Designing a minibinder for a bacterial peroxiredoxin

How can a small helical protein grip a surface where oily side chains, exposed backbone and positive charges lie close together? Nonpolar groups gain from being covered, but polar groups pay for losing their water unless a partner replaces it. This site on a bacterial thioredoxin-dependent peroxiredoxin poses that problem to a 71-residue minibinder that meets it with two helices.

Target sequence: MDVKYEFTLPSSSGADFHSAEHLPLVVYFYPKDSTLGCTTEGLDFNARLEQFEALGYTVVGISRDGVKAHQNFCAKQGFRFELLSDKDETVCRLFDVIKLKKLYGKESLGIERSTFVLNKDGEIAHEWRKVKVAGHAQEVLETLSR

Starting binder: HHHHPPPLSPREKQELLEDLMERYDDLEFFLDMLRKELPKAPPKERKKIIKEMRVVIKEMIIVLKKMQKLQ

Here is the predicted structure of the unmutated complex.
């Protein structure tokens, strides 16, 4: 039984992004705009965007930041793909990417850096969890090129 | 009387930089969590949160300096 993933989120474009209209889709989840790791990850996907598009894929990033923060982040970094705003974590929970983080003996729930590839039917074809940024966008691209 | 550890290889430098970046991301996440908690906290707890934020910021500065030295 195949599980289909479909969502709608406000976008850095200023409009709603409807995932079903943009299949197949690379979706990456990241903790927060304008941080060091999230900037590096976004730049790595952006550097490869034309290659993803040549293979037929749309690329989007999702975090809990608002649309205005996403617009500022895209403008500052020159991202040519969209960032989507999941303030209430509905889509984050759909993909099960909210995980417990621990630091200084304290615990908090946050986005675990993850990437999913949705095929033309909206099913997960590929999944990466606990992503380390270095080399990741290239690994996704290489996986889709096979 | 001088024994110096060998300098890090390019691969070892890259691995350390990746670990430092990951640590920095965790610190940024934790700082943001504390920022969101601060306005919701009773006044006495706010002072504790501010002290915790200062500790996190100090470590973030240390991690950034280490990354700069490796480049």
């Amino acid at each position: 039984m195949d599980v289909k993933y479909e969502f709608t989120l406000p976008s850095s474009s200023g409009a709603d992004f409807h995932s079903a209209e943009h299949l197949p889709l690379v979706v990456y989840f990241y903790p927060k705009d304008s941080t060091l790791g999230c900037t590096t990850e976004g730049l790595d996907f952006n550097a490869r965007l034309e290659q993803f598009e040549a293979l037929g894929y749309t690329v989007v990033g999702i975090s809990r930041d608002g649309v205005k923060a996403h617009q500022n982040f895209c403008a500052k970094q020159g991202f040519r793909f969209e960032l989507l705003s999941d303030k209430d974590e509905t889509v984050c929970r759909l993909f099960d990417v909210i995980k417990l983080k621990k630091l200084y003996g304290k615990e908090s729930l946050g986005i675990e850096r993850s990437t999913f590839v949705l095929n033309k039917d909206g099913e997960i074809a590929h999944e990466w969890r606990k992503v380390k940024v270095a080399g990741h966008a290239q690994e996704v691209l290489e996986t889709l090129s096979r | 009387h001088h024994h110096h550890p060998p300098p890090l290889s390019p691969r070892e430098k890259q691995e350390l930089l990746e670990d430092l970046m990951e640590r920095y991301d965790d610190l940024e996440f934790f700082l943001d969590m504390l920022r969101k908690e601060l306005p919701k906290a009773p006044p006495k707890e706010r002072k504790k949160i501010i002290k915790e934020m200062r500790v996190v910021i100090k470590e973030m500065i240390i991690v950034l300096k280490k990354m700069q030295k490796l480049q």

All structures and binding effects here come from computation, not from experimental measurement. Every swap is in the binder, and each mutant is compared with the parent sequence, meaning the best design up to that point.

1. What does E59R do? In the binder's second helix, E59 hydrogen-bonds to the target's Y104. The mutant comes out behind in the prediction, and the model cannot place it reliably on the target. Arginine cannot accept a hydrogen bond as glutamate does, and it may be unwelcome near the target's lysines.

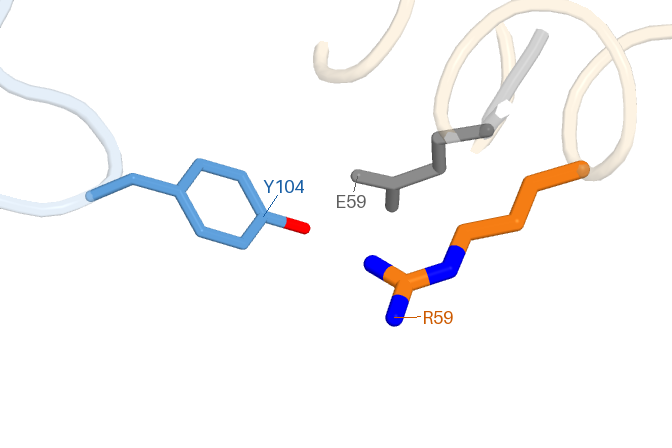
E59R beside the target's Y104, with the old side chain gray, the new one orange and target residues blue. Only one of the repeated predictions is pictured each time, with dashes for its possible hydrogen bonds; the discussion ignores those that don't recur across predictions.

2. How do D25E, F30M and E59Y fare together? In the first helix, D25 bonds to the backbone of the target's G37 and forms a salt bridge with its R113, while F30 rests against its L103 and K106. E59 is the partner of the target's Y104. Computed binding goes down. No dependable bound structure emerges, and this mutant alone cannot show which swap is responsible.

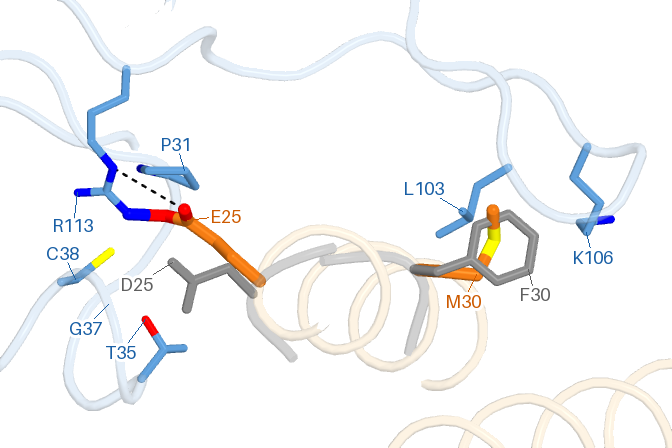
F30M and D25E with the target's T35, G37, L103, K106 and R113.

3. What happens when E59D shortens the side chain that bonds to the target's Y104? The prediction is about level, so the parent sequence stays. D59 makes the same hydrogen bond, which suggests that the carboxylate matters more here than its exact reach.

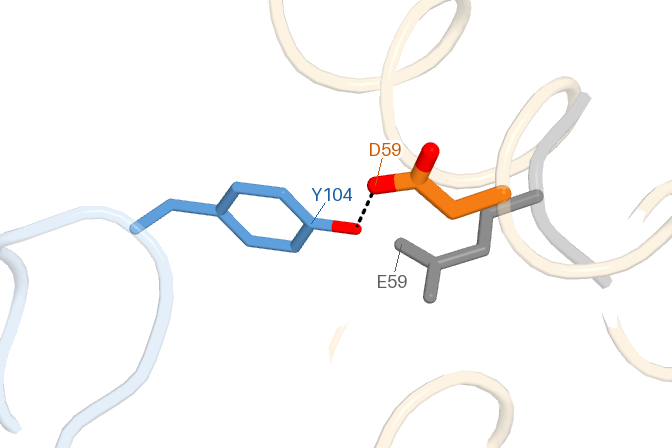
E59D next to the target's Y104.

4. What about E59Y alone, which offers the target's Y104 an aromatic ring in place of its acidic partner? This mutant is expected to be a weaker binder, and its position on the target is uncertain. Tyrosine can form hydrogen bonds, but it is bulky and uncharged, and is probably a poor substitute for a carboxylate.

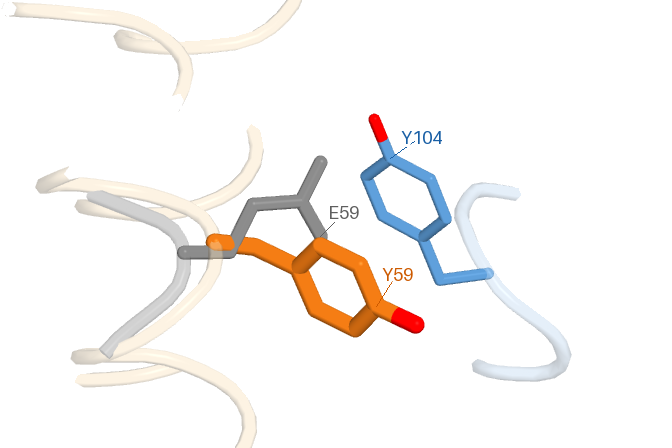
E59Y and the target's Y104.

5. How does the first helix respond to Q14T, M21L and Y24H? Q14 has no lasting contact, M21 touches the target's G37, and Y24 lies against its L36. The mutant comes out ahead in the prediction and becomes the parent sequence. L21 reaches the target's L36, G37, T40 and V133, H24 keeps the L36 contact, and T14 stays free. The binder's D25 also gains a hydrogen bond to the target's T35. Leucine's fuller nonpolar fit is a plausible cause, though the swaps are not tested separately.

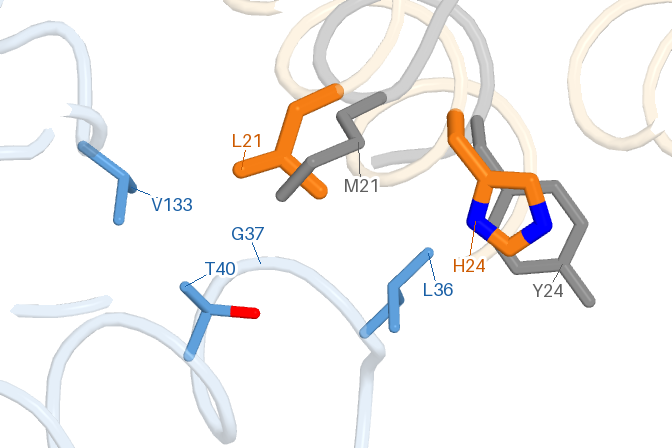
M21L and Y24H among the target's L36, G37, T40 and V133.

6. What follows from E18D, F30V and V55M? E18 touches the target's A134, F30 spreads over its K101, K102, L103 and K106, and V55 meets its Y104. Computed binding falls. D18 gains hydrogen bonds to the backbone of the target's V133 and A134, but V30 reaches only L103 and Y104, and the binder's M55 and V56 both lack steady contact with that tyrosine. The lost packing may outweigh the new bonds.

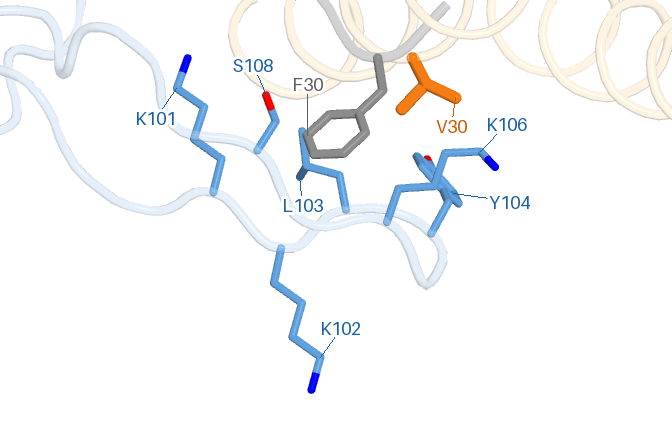
F30V beside the target's K101, K102, L103, Y104 and K106.

7. What is the effect of E59A, which leaves a methyl group where glutamate bonds to the target's Y104? A weaker binder is predicted. A59 touches the tyrosine but cannot bond to it through its side chain, and the binder's V56 loses contact with it too. Of the residues tried here, only aspartate matches glutamate, pointing to a preference for an acid.

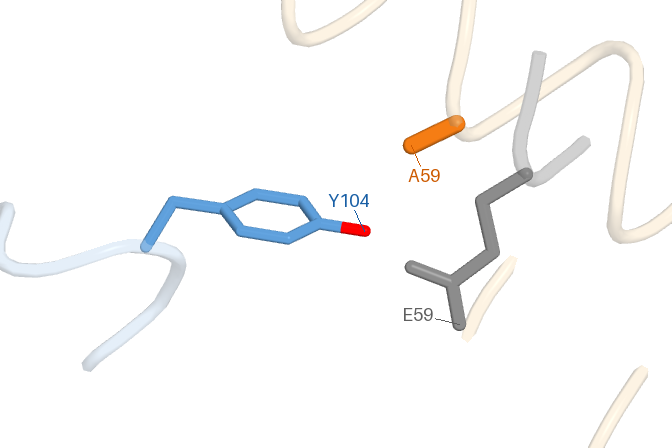
E59A alongside the target's Y104.

8. How does D25E behave alone? D25 hydrogen-bonds to the target's T35 and the backbone of G37, and pairs with its R113. The mutant falls behind in the prediction, with no trustworthy bound arrangement. The charge is unchanged, so the extra methylene probably carries the carboxylate past the spot where these partners converge.

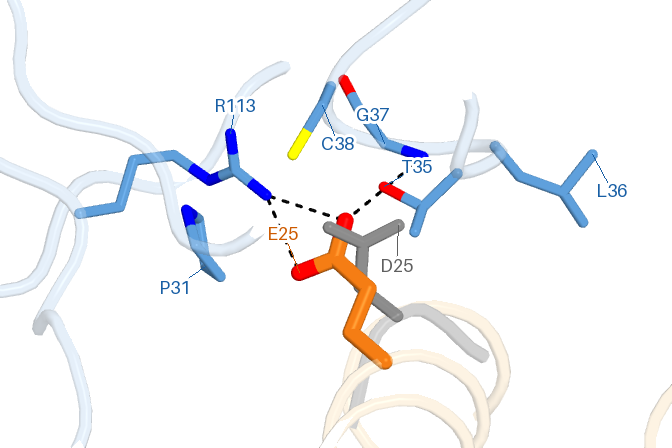
D25E with the target's T35, L36, G37, C38 and R113.

9. What does V55S do to a position where valine leans on the target's Y104? Computed binding is essentially unchanged, and the swap is not kept. S55 hydrogen-bonds to the tyrosine through its backbone, perhaps making up for the lost nonpolar contact.

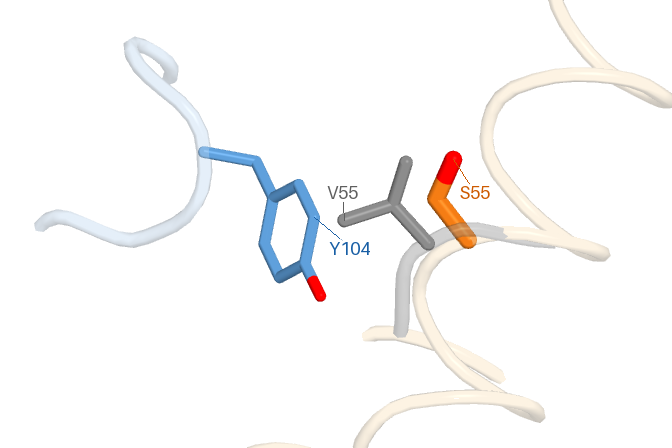
V55S near the target's Y104.

10. What comes of E22I, given that E22 both lies against the target's K132 and forms a salt bridge with it? The mutant is expected to bind more weakly. I22 still touches the lysine but cannot pair with its charge, and the binder's E59 loses its bond to the target's Y104. Nonpolar contact seems a poor exchange for the acid.

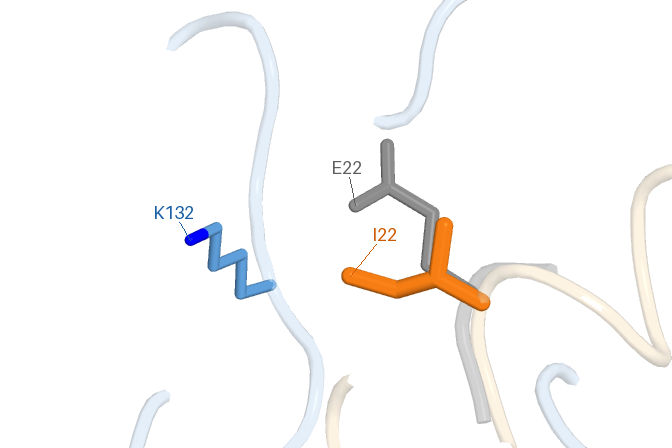
E22I facing the target's K132.

11. How does E52T fare? In the second helix, E52 rests against the target's K106 and forms a salt bridge with it. Computed binding goes up, and this mutant is the new parent sequence. T52 merely grazes the target's Y104, while the binder's F29 gains contact with the target's K32 and loses it with K101. These contacts do not readily explain the gain, although an exposed salt bridge can be worth little in water.

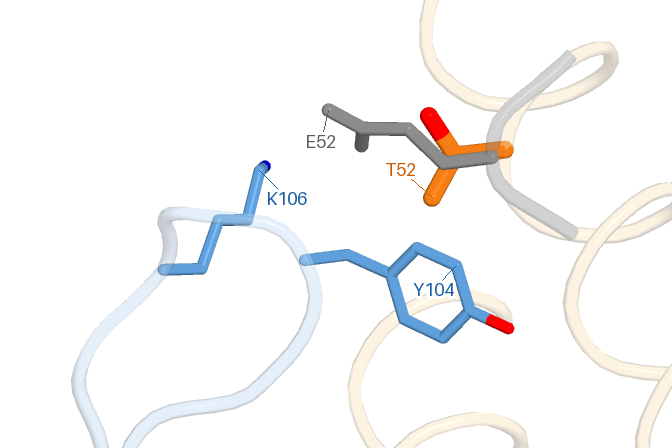
E52T with the target's Y104 and K106.

12. What do E18K, F30V and L34F do together? E18 touches the target's K132 and A134, F30 covers its L103, Y104 and K106, and L34 meets K106. The mutant comes out behind in the prediction. All three positions keep their partners, and F34 also reaches the target's Y104, so the contacts say little about why. A positive charge beside the target's K132, or less bulk at binder position 30, could be the cost.

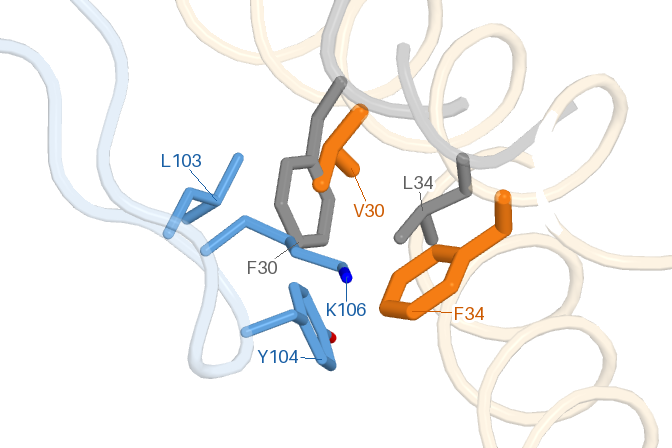
F30V and L34F against the target's L103, Y104 and K106.

13. What happens with D25S? In the parent sequence, D25 bonds to the target's T35, the backbone of G37 and C38, and the charged R113. Computed binding goes down. Of these bonds, S25 retains only the one to G37. Taken with the glutamate result, this suggests that the site needs both aspartate's charge and its length.

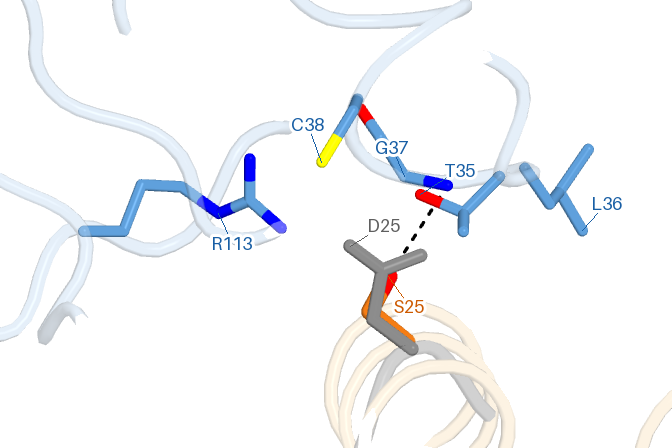
D25S amid the target's T35, G37, C38 and R113.

14. How do E18K, L21E and L64Y combine? E18 lies by the target's K132 and A134, L21 covers its L36, G37 and V133, and L64 only brushes L36. The expected result is a weaker binder. K18 keeps its neighbors and Y64 settles against the target's L36. E21 bonds to the backbone of the target's V133 and A134 but leaves L36 and G37, and the binder's D25 loses its hold on G37. A charge in this nonpolar patch may be disruptive, though the other swaps could share the blame.

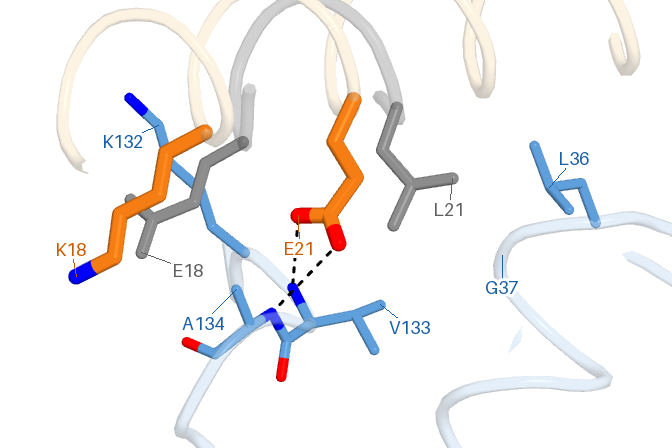
L21E and E18K with the target's L36, G37, K132, V133 and A134.

15. What does E15D do at a first-helix position with no steady target contact? The prediction hardly moves, and the parent sequence stands. D15 has no steady contact either and carries the same charge, so the target probably senses little difference.

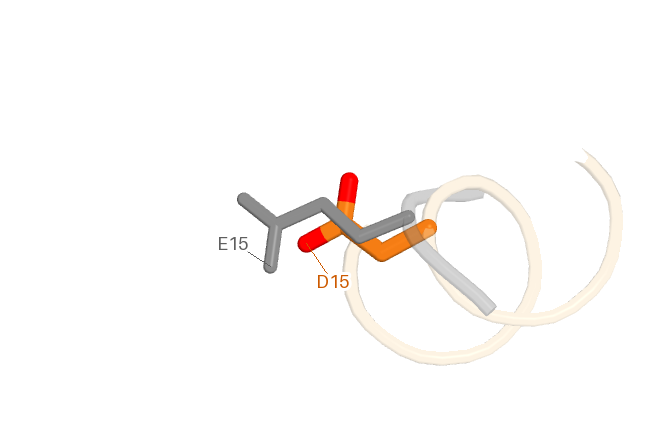
E15D, with no target residue close enough to be drawn.

16. What is the result of E22N, which puts a neutral polar group where glutamate pairs with the target's K132? This mutant trails in the prediction. N22 only skims the target's V131 and K132. Both it and isoleucine fall short, so the negative charge is the likely missing feature.

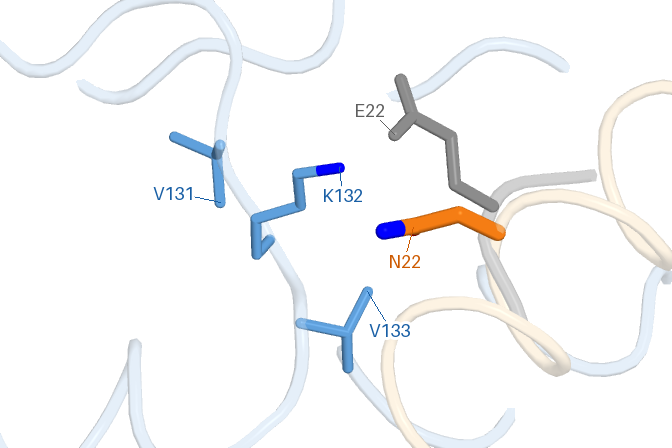
E22N near the target's V131, K132 and V133.

17. What happens when E15D, E18G and V55A arrive together? E15 is free, E18 touches the target's K132 and A134, and V55 meets its Y104. A stronger binder is predicted, and all three swaps are carried forward. D15 stays free, G18 makes only faint contact, and A55 both touches the tyrosine and bonds to it through its backbone. The binder's T14 now reaches the target's A134, and its E22 switches from the target's K132 to R113. Smaller side chains may let the helices settle closer. E15D made no difference alone, but the other two cannot be told apart.

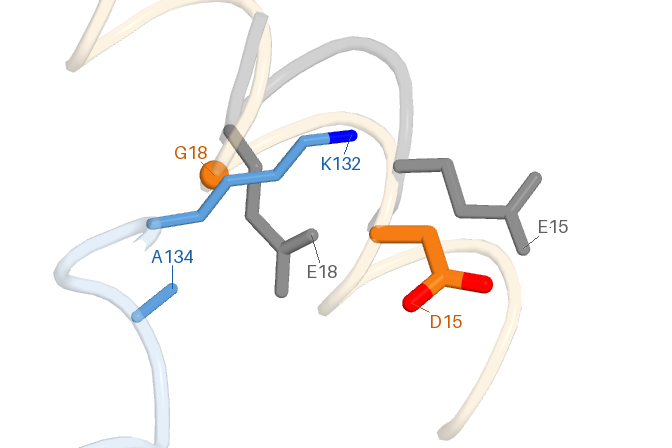
E18G and E15D with the target's K132 and A134.

18. What does F29I do where a first-helix phenylalanine lies against the target's K32? Computed binding rises, making this the parent sequence. I29 touches the target's P31 as well as K32, and the binder's D25 adds a bond to the backbone of the target's L36. The compact, branched side chain may fit this corner better and help the aspartate seat itself.

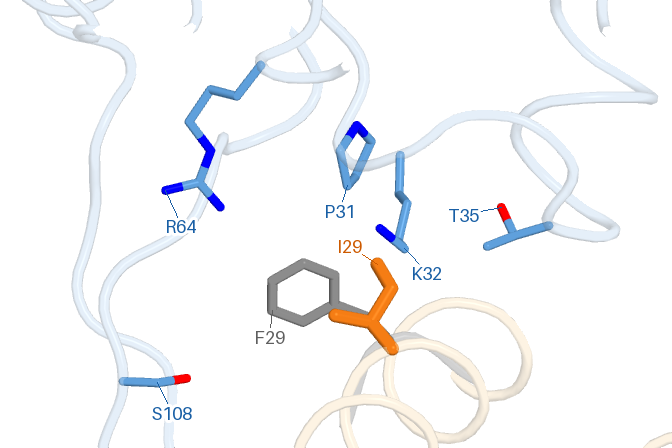
F29I beside the target's P31, K32 and T35.

19. How do L17F, L21R and L27A fare? L17 touches the target's A134, L21 its L36 and V133, and L27 its L103. The mutant comes out far behind in the prediction. F17 has no steady contact, R21 meets the target's L36, G37 and T40 but not V133, and A27 touches Y104 instead of L103. The binder's T14, I29 and T52 lose contacts too. Disturbed nonpolar packing and a positive charge in the leucine's place probably contribute, but no single swap can be blamed.

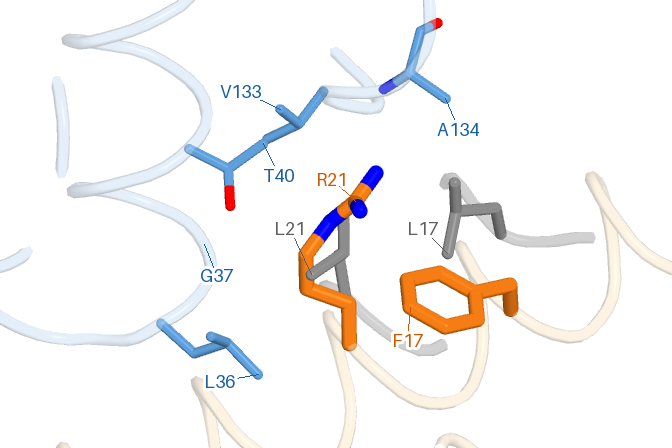
L21R and L17F with the target's L36, G37, T40, V133 and A134.

The best design is mutant 18, which carries Q14T, E15D, E18G, M21L, Y24H, F29I, E52T and V55A. It is expected to be a far stronger binder than the starting design, and its interface is modelled with confidence.

Final binder: HHHHPPPLSPREKTDLLGDLLERHDDLEIFLDMLRKELPKAPPKERKKIIKTMRAVIKEMIIVLKKMQKLQ

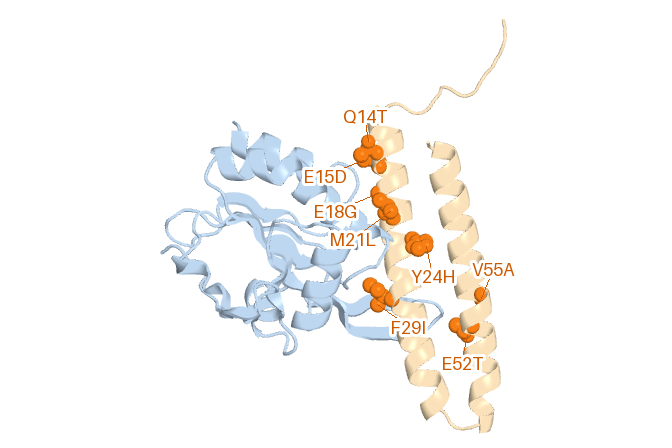
The final complex, with the target pale blue, the binder pale orange and side chains that differ from the start shown as orange spheres.

What, then, does this target want from a binder? The predictions favor aspartate at binder position 25, where it bonds to the target's T35, the backbone from L36 to C38, and R113. They also favor an acid at 22, near the target's K132 and R113, and glutamate or aspartate at 59 for its Y104.

Around these polar anchors, the predictions favor well-fitted packing. Isoleucine at binder position 29, against the target's P31 and K32, and threonine at 52, by its Y104, are each supported by a single swap. Leucine at 21, over the target's L36 and V133, phenylalanine at 30, over its L103, Y104 and K106, and small residues at 18 and 55 rest mainly on combined swaps and are less certain.

The changes to avoid, by these predictions, are lengthening or neutralizing the binder's D25 and removing the acid at 22 or 59. More tentatively, they also argue against a charge at 21, lysine at 18 and a smaller residue at 30.